The target was a thioredoxin family protein from Actinomycetota.

Target sequence: MRITILTQASCHACDQAKLVLSRLAADYSFRVETIGLDTDEGRALAARNGVMFAPGVLIDGVMFSYGRLSEKRLRRHLSRSAVDTPGQPGPDRRRPSAAAHHNELHK

Starting nanobody binder, numbered sequentially along the chain: EVQLVESGGGLVQAGGSLRLSCAASGSDSSSALMRWYRQAPGKQRELVASISFFGITKYVDSVKGRFTISRDNAENTLYLQMNSLKPEDTAVYYCWDKGYDVGGKEYWGQGTQVTVSS

A model of the two together, with the target as the first chain:
């Protein structure tokens, strides 16, 4: 999962969004990229996605929000994405499926 | 796949300084969170410091004011500046990266030895 933040200098809401993302990074795995709204790429992304105020927030290239970033809303989104992702062999499932199954699980 | 390679360890006298580096390779983007851990002989591995992509830091109390974590997102490199070193800082220091996948896969370096003589 990649979270893209469209930012500008001297932007309080951008600073708050960075704090939100830093807190969520303790609980969820994601990549971060920052694109300046003073660049051609940043302006194009803002126009394409209807970003009216910094910061713009995209998740996997899809518009999530602009302006004040809600930690509660983003946490809810990240939690739902983690549950709905198809299982890869490996970690954490909370559920030993050794042989699967229980659990095992869904398909 | 991310690969982490630490460097900068060595032998130093108490009160001395070292700067550790961790180069992350195999990825074109920076993770949201990176950390330094350390493990002394016969002890459990412990958190030393963490830094987010945006530079938000946390430190274990025993190193506050002496150690400084930093990162260069453009070069995918993590640093630990260690000042006022003490014999109790002797350990293998590990770089850690909180993976990019929804499954939360973590990546560890092989470690670099820091030895502080009294």
């Amino acid at each position: 999962m990649r979270i893209t933040i469209l930012t500008q200098a001297s932007c309080h809401a951008c600073d708050q969004a960075k704090l939100v993302l830093s807190r969520l990074a303790a609980d969820y795995s994601f990549r971060v990229e920052t694109i300046g709204l003073d660049t051609d790429e940043g302006r194009a992304l803002a126009a394409r996605n209807g970003v009216m105020f910094a910061p713009g927030v995209l998740i996997d290239g899809v518009m999530f929000s602009y302006g004040r970033l809600s930690e509660k809303r983003l946490r809810r989104h990240l939690s739902r994405s983690a549950v709905d992702t198809p299982g890869q062999p490996g970690p954490d499932r909370r559920r030993p499926s050794a042989a699967a199954h229980h659990n095992e699980l869904h398909k | 796949e991310v690969q982490l390679v630490e460097s900068g360890g060595g032998l130093v006298q108490a009160g001395g300084s070292l700067r550790l580096s961790c180069a992350a390779s195999g990825s074109d983007s920076s993770s949201a969170l990176m950390r330094w851990y350390r493990q002394a002989p016969g002890k459990q591995r412990e958190l030393v410091a963490s830094i987010s992509f945006f530079g938000i830091t946390k430190y274990v109390d025993s190193v506050k004011g002496r150690f400084t974590i930093s990162r260069d997102n453009a070069e995918n490199t993590l640093y630990l500046q260690m000042n006022s070193l003490k014999p109790e800082d002797t350990a293998v220091y590990y770089c850690w990266d909180k993976g990019y996948d929804v499954g939360g896969k973590e990546y560890w370096g092989q470690g670099t030895q820091v030895t502080v003589s009294s």

All structures and binding outcomes described here were computed, and none was measured in an assay.

The first design combined the binder swaps I56→N + Y100→W. I56, in CDR2, had packed against target L19 and S22, and Y100, in CDR3, against target R31. In silico, the pair lowered affinity sharply, and no reliable pose emerged. Lost nonpolar packing at 56 or a bulkier ring at 100 could have been responsible.

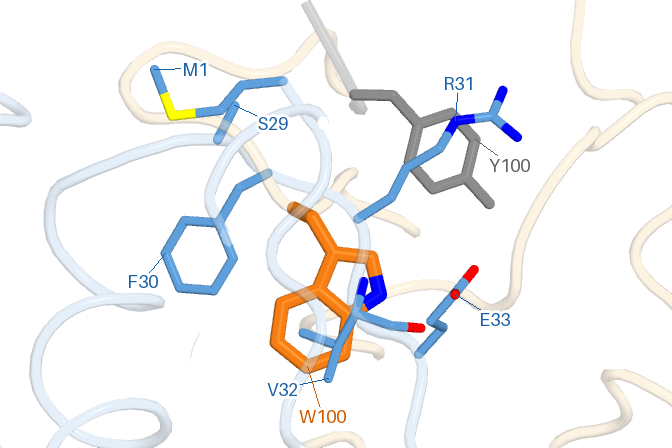
Y100→W overlaid near target F30, R31 and V32, with the old side chain gray, the new one orange and target residues blue. In every panel, a dashed line is a polar contact in that particular model; some don't hold up in repeat predictions, and the text doesn't count them.

In L33→F + F54→M, binder L33 (CDR1) had rested on target A25, while F54 (CDR2) had lain against target I5, K18, L21 and V32. Predicted binding was much lower, and the binder could not be placed with confidence. Flexible methionine may have filled this largely hydrophobic patch less well than a ring, though crowding at 33 was also possible.

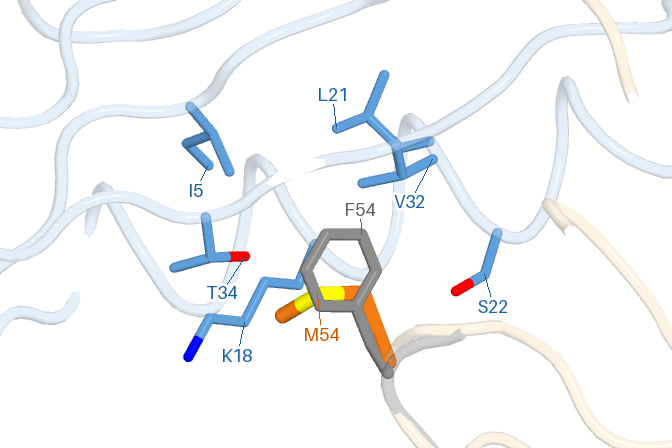
F54→M overlaid among target I5, K18, L21 and V32.

S29→I + G103→D changed binder residues in CDR1 and CDR3, neither of which had held a steady target contact. The variant was predicted to associate less readily than the best design so far, still the starting nanobody. Its pose was uncertain, and the contacts did not explain the decline.

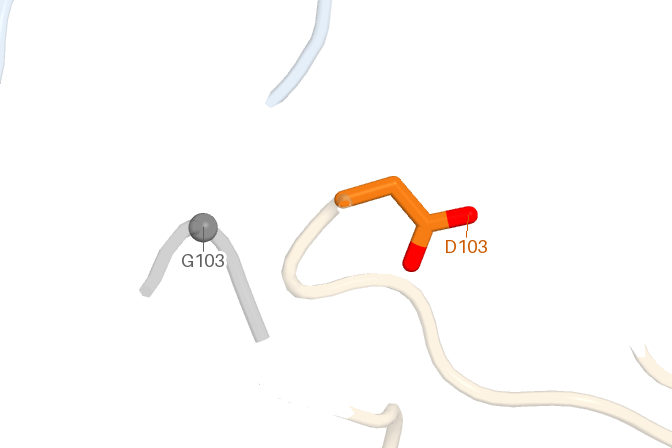
G103→D in overlay, with no target residue close enough to be drawn.

V102→D + E106→D altered CDR3, where binder V102 had touched target T85 and E106 had made no lasting contact. In silico, the swaps raised affinity, and both were carried forward. The pose shifted, but neither aspartate engaged the target steadily, so the gain may have come indirectly from the repositioning.

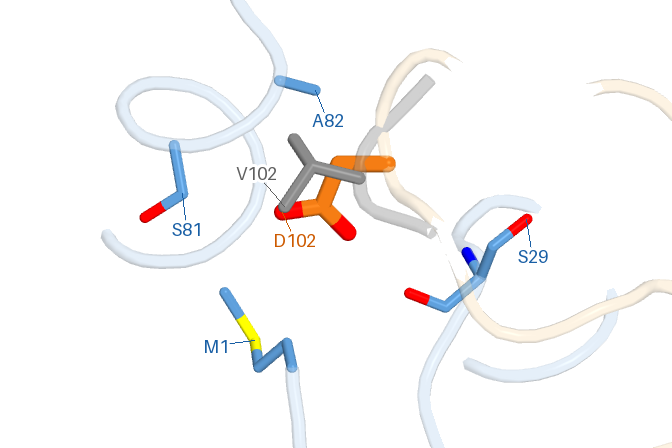
V102→D near target M1, S29, S81 and A82, with the two binders superimposed.

The next design was F54→L + D101→A. Binder F54 had still covered target I5, K18, L21 and V32, and D101 (CDR3) had only grazed target S29. Modelled binding was far lower, with no dependable pose. Leucine is hydrophobic but lacks the broad face of phenylalanine, a plausible cause that could not be separated from the swap at 101.

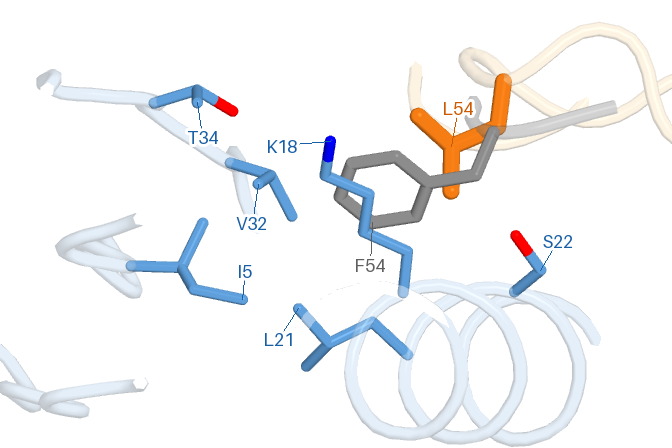
F54→L beside target I5, K18, L21 and V32.

Y100→V replaced a binder tyrosine that by then lay against target F30 and R31. The variant was expected to associate about as readily as the best design so far, and was not kept. Valine touched the same two residues, the pose moved, and binder G99 gained a backbone hydrogen bond to target S29. The aromatic ring therefore seemed dispensable here.

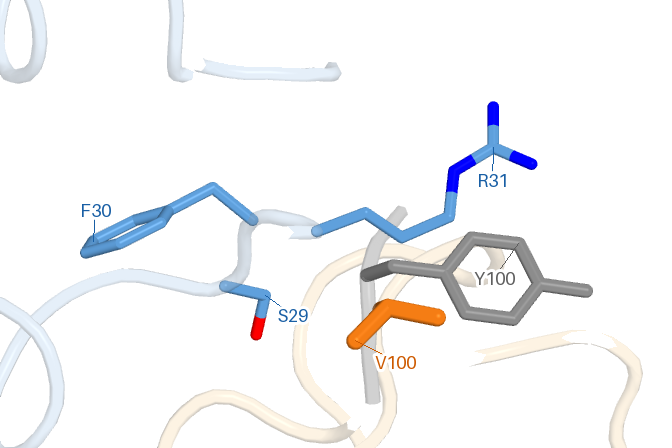
Y100→V with target S29, F30 and R31.

A32→F enlarged a CDR1 alanine that had packed against target F30. In silico, this swap alone reduced affinity severely and left the pose unresolved. The methyl group probably sat where the two chains approached too closely to admit a ring.

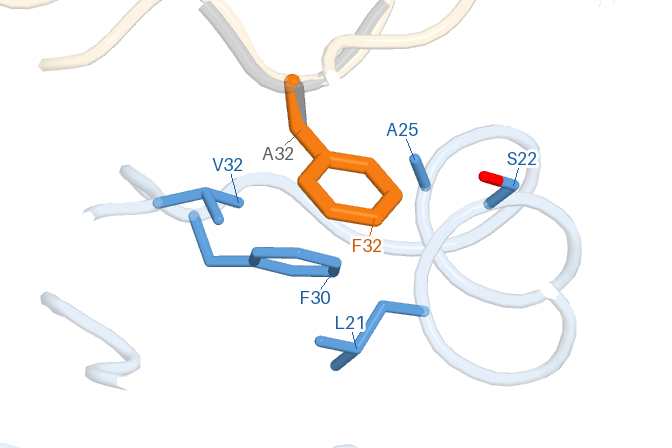
A32→F overlaid near target L21, A25, F30 and V32.

F54→D put a carboxylate in place of the binder ring that had contacted target I5, K18, L21 and V32. Computed binding was much lower, and no convincing complex formed. Burying a charge against nonpolar side chains is costly, and nearby target K18 apparently did not compensate. Together with the methionine and leucine designs, this suggested a preference for a large aromatic residue.

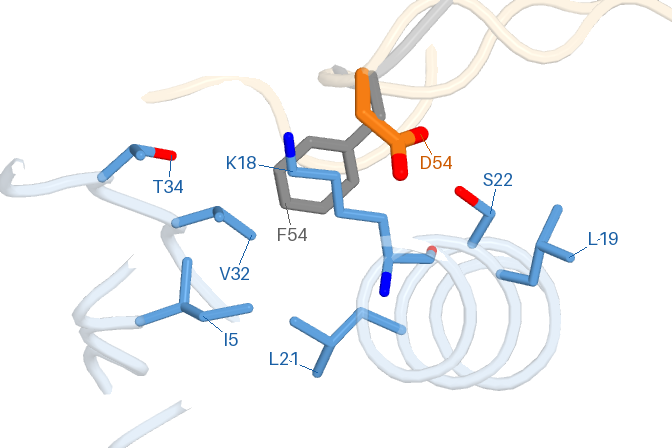
F54→D overlaid among target I5, K18, L21 and V32.

In A32→G + G103→K, binder A32 had touched target F30, whereas G103 had lacked a steady partner. The variant was predicted to associate far less readily than the best design so far and had no trustworthy pose. Removing the methyl group may have cost packing, or replacing glycine 103 may have disturbed CDR3.

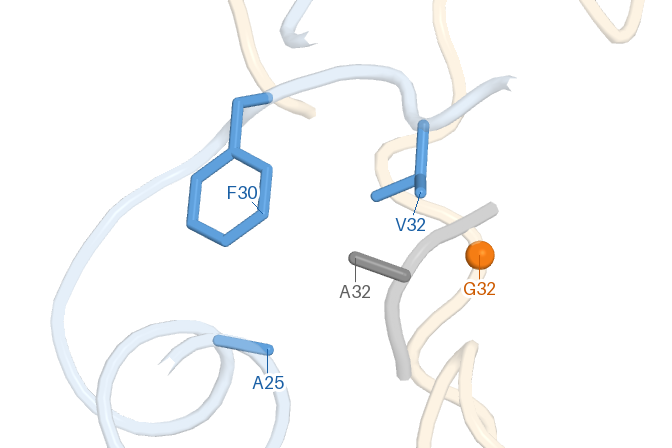
A32→G overlaid near target A25, F30 and V32.

K98→F changed a CDR3 lysine that had packed against target Y28 and S29 and shared a backbone hydrogen bond with the latter. In silico, affinity fell steeply, and the binder's placement became uncertain. A rigid ring probably could not follow this target loop as the slender, flexible lysine had.

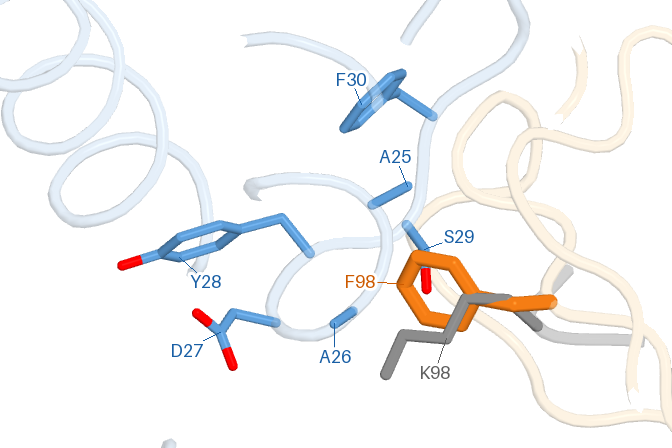
K98→F overlaid beside target A26, Y28, S29 and F30.

G99→E added a side chain to a CDR3 position that had lightly brushed target S29 and F30. Predicted binding was far lower, without a reliable pose. The loop may have needed glycine's small size or backbone freedom, although such faint contacts could not settle the cause.

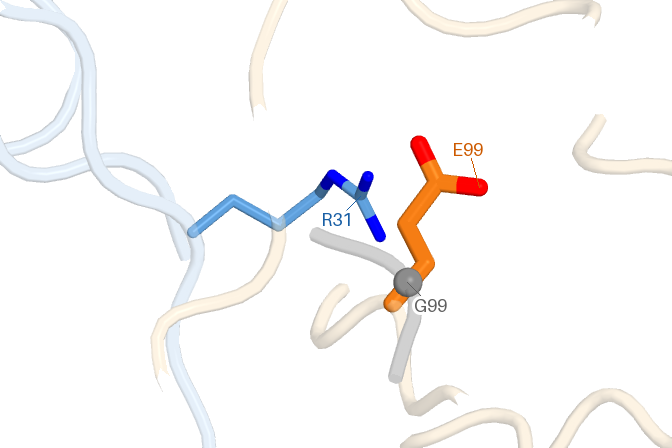
G99→E near target R31.

A32→Y placed a phenol ring where the binder's alanine had met target F30. The variant was expected to associate much less readily than the best design so far, and no pose could be assigned confidently. The result matched that for phenylalanine, again suggesting too little room for a ring.

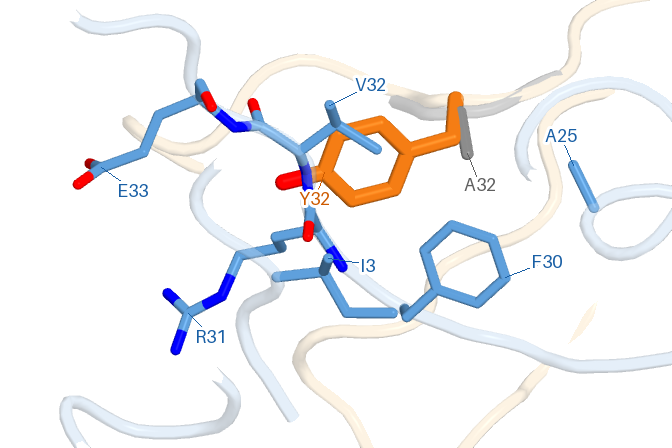
A32→Y overlaid near target A25, F30, R31 and V32.

For S29→R + D101→E, binder S29 had by then packed against target R31, and D101 had barely reached target S29. In silico, the pair caused a large loss of affinity and gave no settled pose. An arginine next to target R31 may have been repelled, but the earlier isoleucine design also allowed for a simple size limit. Neither design isolated position 29.

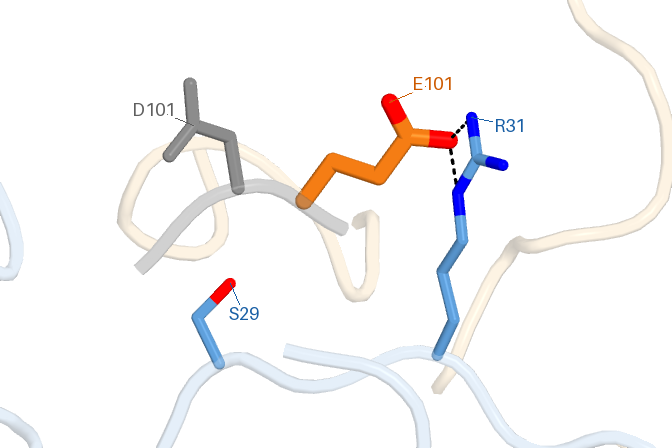
D101→E with target S29 and R31.

S52→Y replaced a CDR2 serine that had both packed against and hydrogen-bonded to target S22. Modelled binding was much lower, and the complex was poorly defined. Tyrosine retains a hydroxyl but holds it much farther from the backbone, so its ring probably crowded the target helix.

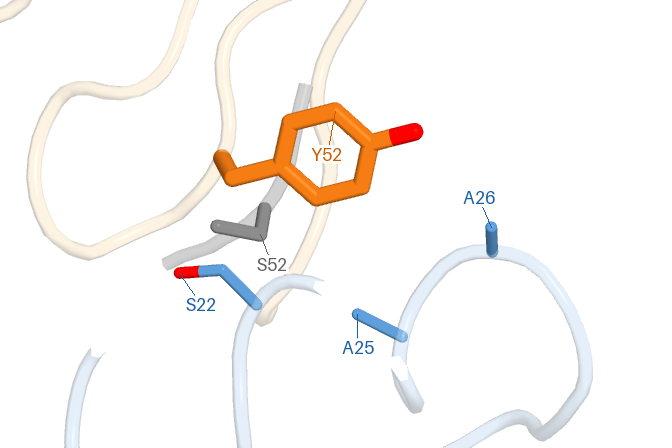
S52→Y beside target S22, A25 and A26.

R35→I exchanged a CDR1 arginine that had made only glancing contact with target A26. The variant was predicted to associate far more readily than the best design so far, and the swap was retained. Isoleucine itself made no steady contact, but the pose shifted. Binder D97 formed a salt bridge with target R31, A32 made a backbone-to-backbone hydrogen bond with target F30, and framework Y37 packed against target G90, while binder K98 left target Y28. Removing a long, positive side chain may have let the binder settle differently or freed its D97 to pair with the target.

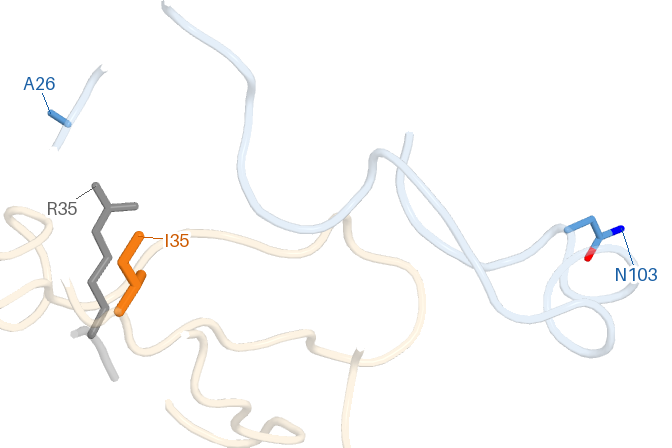
R35→I with target A26 and N103.

In S52→D + K105→R, binder S52 had still packed against and hydrogen-bonded to target S22, and K105 (CDR3) had lacked a steady contact. In silico, affinity rose, and both swaps were kept. D52 preserved the hydrogen bond, and R105 just reached target R94. As the pose moved, binder S31 gained a hydrogen bond to target R31 and took over the backbone pairing with target V32 from binder S30. Binder F53 gained packing on target L21, while A32 lost both its packing and its hydrogen bond with target F30. A short polar side chain appeared to suit position 52, although neither swap could be credited alone.

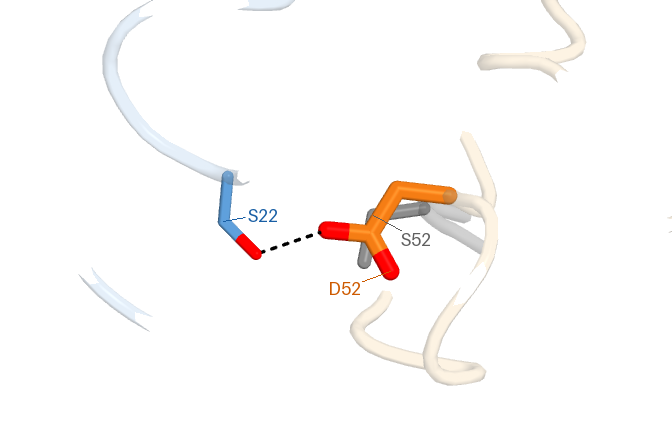
S52→D beside target S22.

This last design was the best overall, with a confidently modelled interface and far higher predicted affinity than the starting nanobody. It carried R35→I + S52→D + V102→D + K105→R + E106→D.

Final sequence: EVQLVESGGGLVQAGGSLRLSCAASGSDSSSALMIWYRQAPGKQRELVASIDFFGITKYVDSVKGRFTISRDNAENTLYLQMNSLKPEDTAVYYCWDKGYDDGGRDYWGQGTQVTVSS

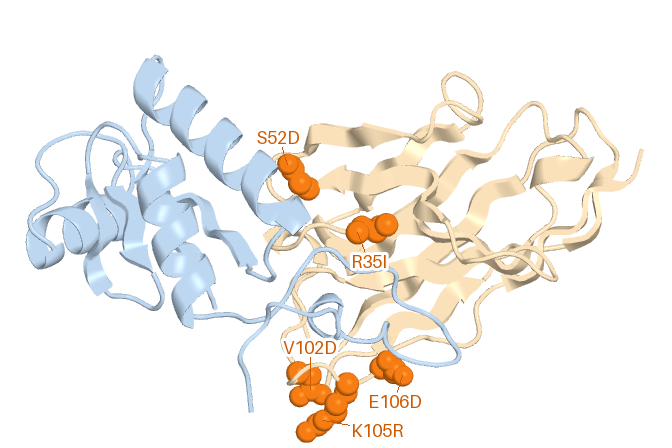
The whole final complex, with the target pale blue, the binder pale orange and side chains that differ from the start as orange spheres.

The predictions favored a binder that covered the nonpolar surface where the target's helix met its strands. Binder F54 lay on target I5, K18, L21 and V32, with F53 on L21, S22, A25, F30 and V32, and L33 on A25. Short polar side chains suited the edges: serine or aspartate at binder 52 for target S22, and binder D97 and S31 for target R31. Backbone hydrogen bonds joined binder D28, S31 and K98 to target R31, V32 and S29, respectively. A further patch set framework Y37, Q39, R45 and W108 against the target's P89–P91 loop, with binder D106 against target R93.

The predictions also favored isoleucine over arginine at binder 35 and keeping flexible lysine at 98 and glycine at 99, while position 100 accepted tyrosine or valine. They disfavored aromatic rings at 32, 52 and 98, a negative charge at 54 and, less certainly, aliphatic replacements for F54. Every improved design came with a shifted pose, so positions with little direct contact, notably 35, also mattered to predicted binding.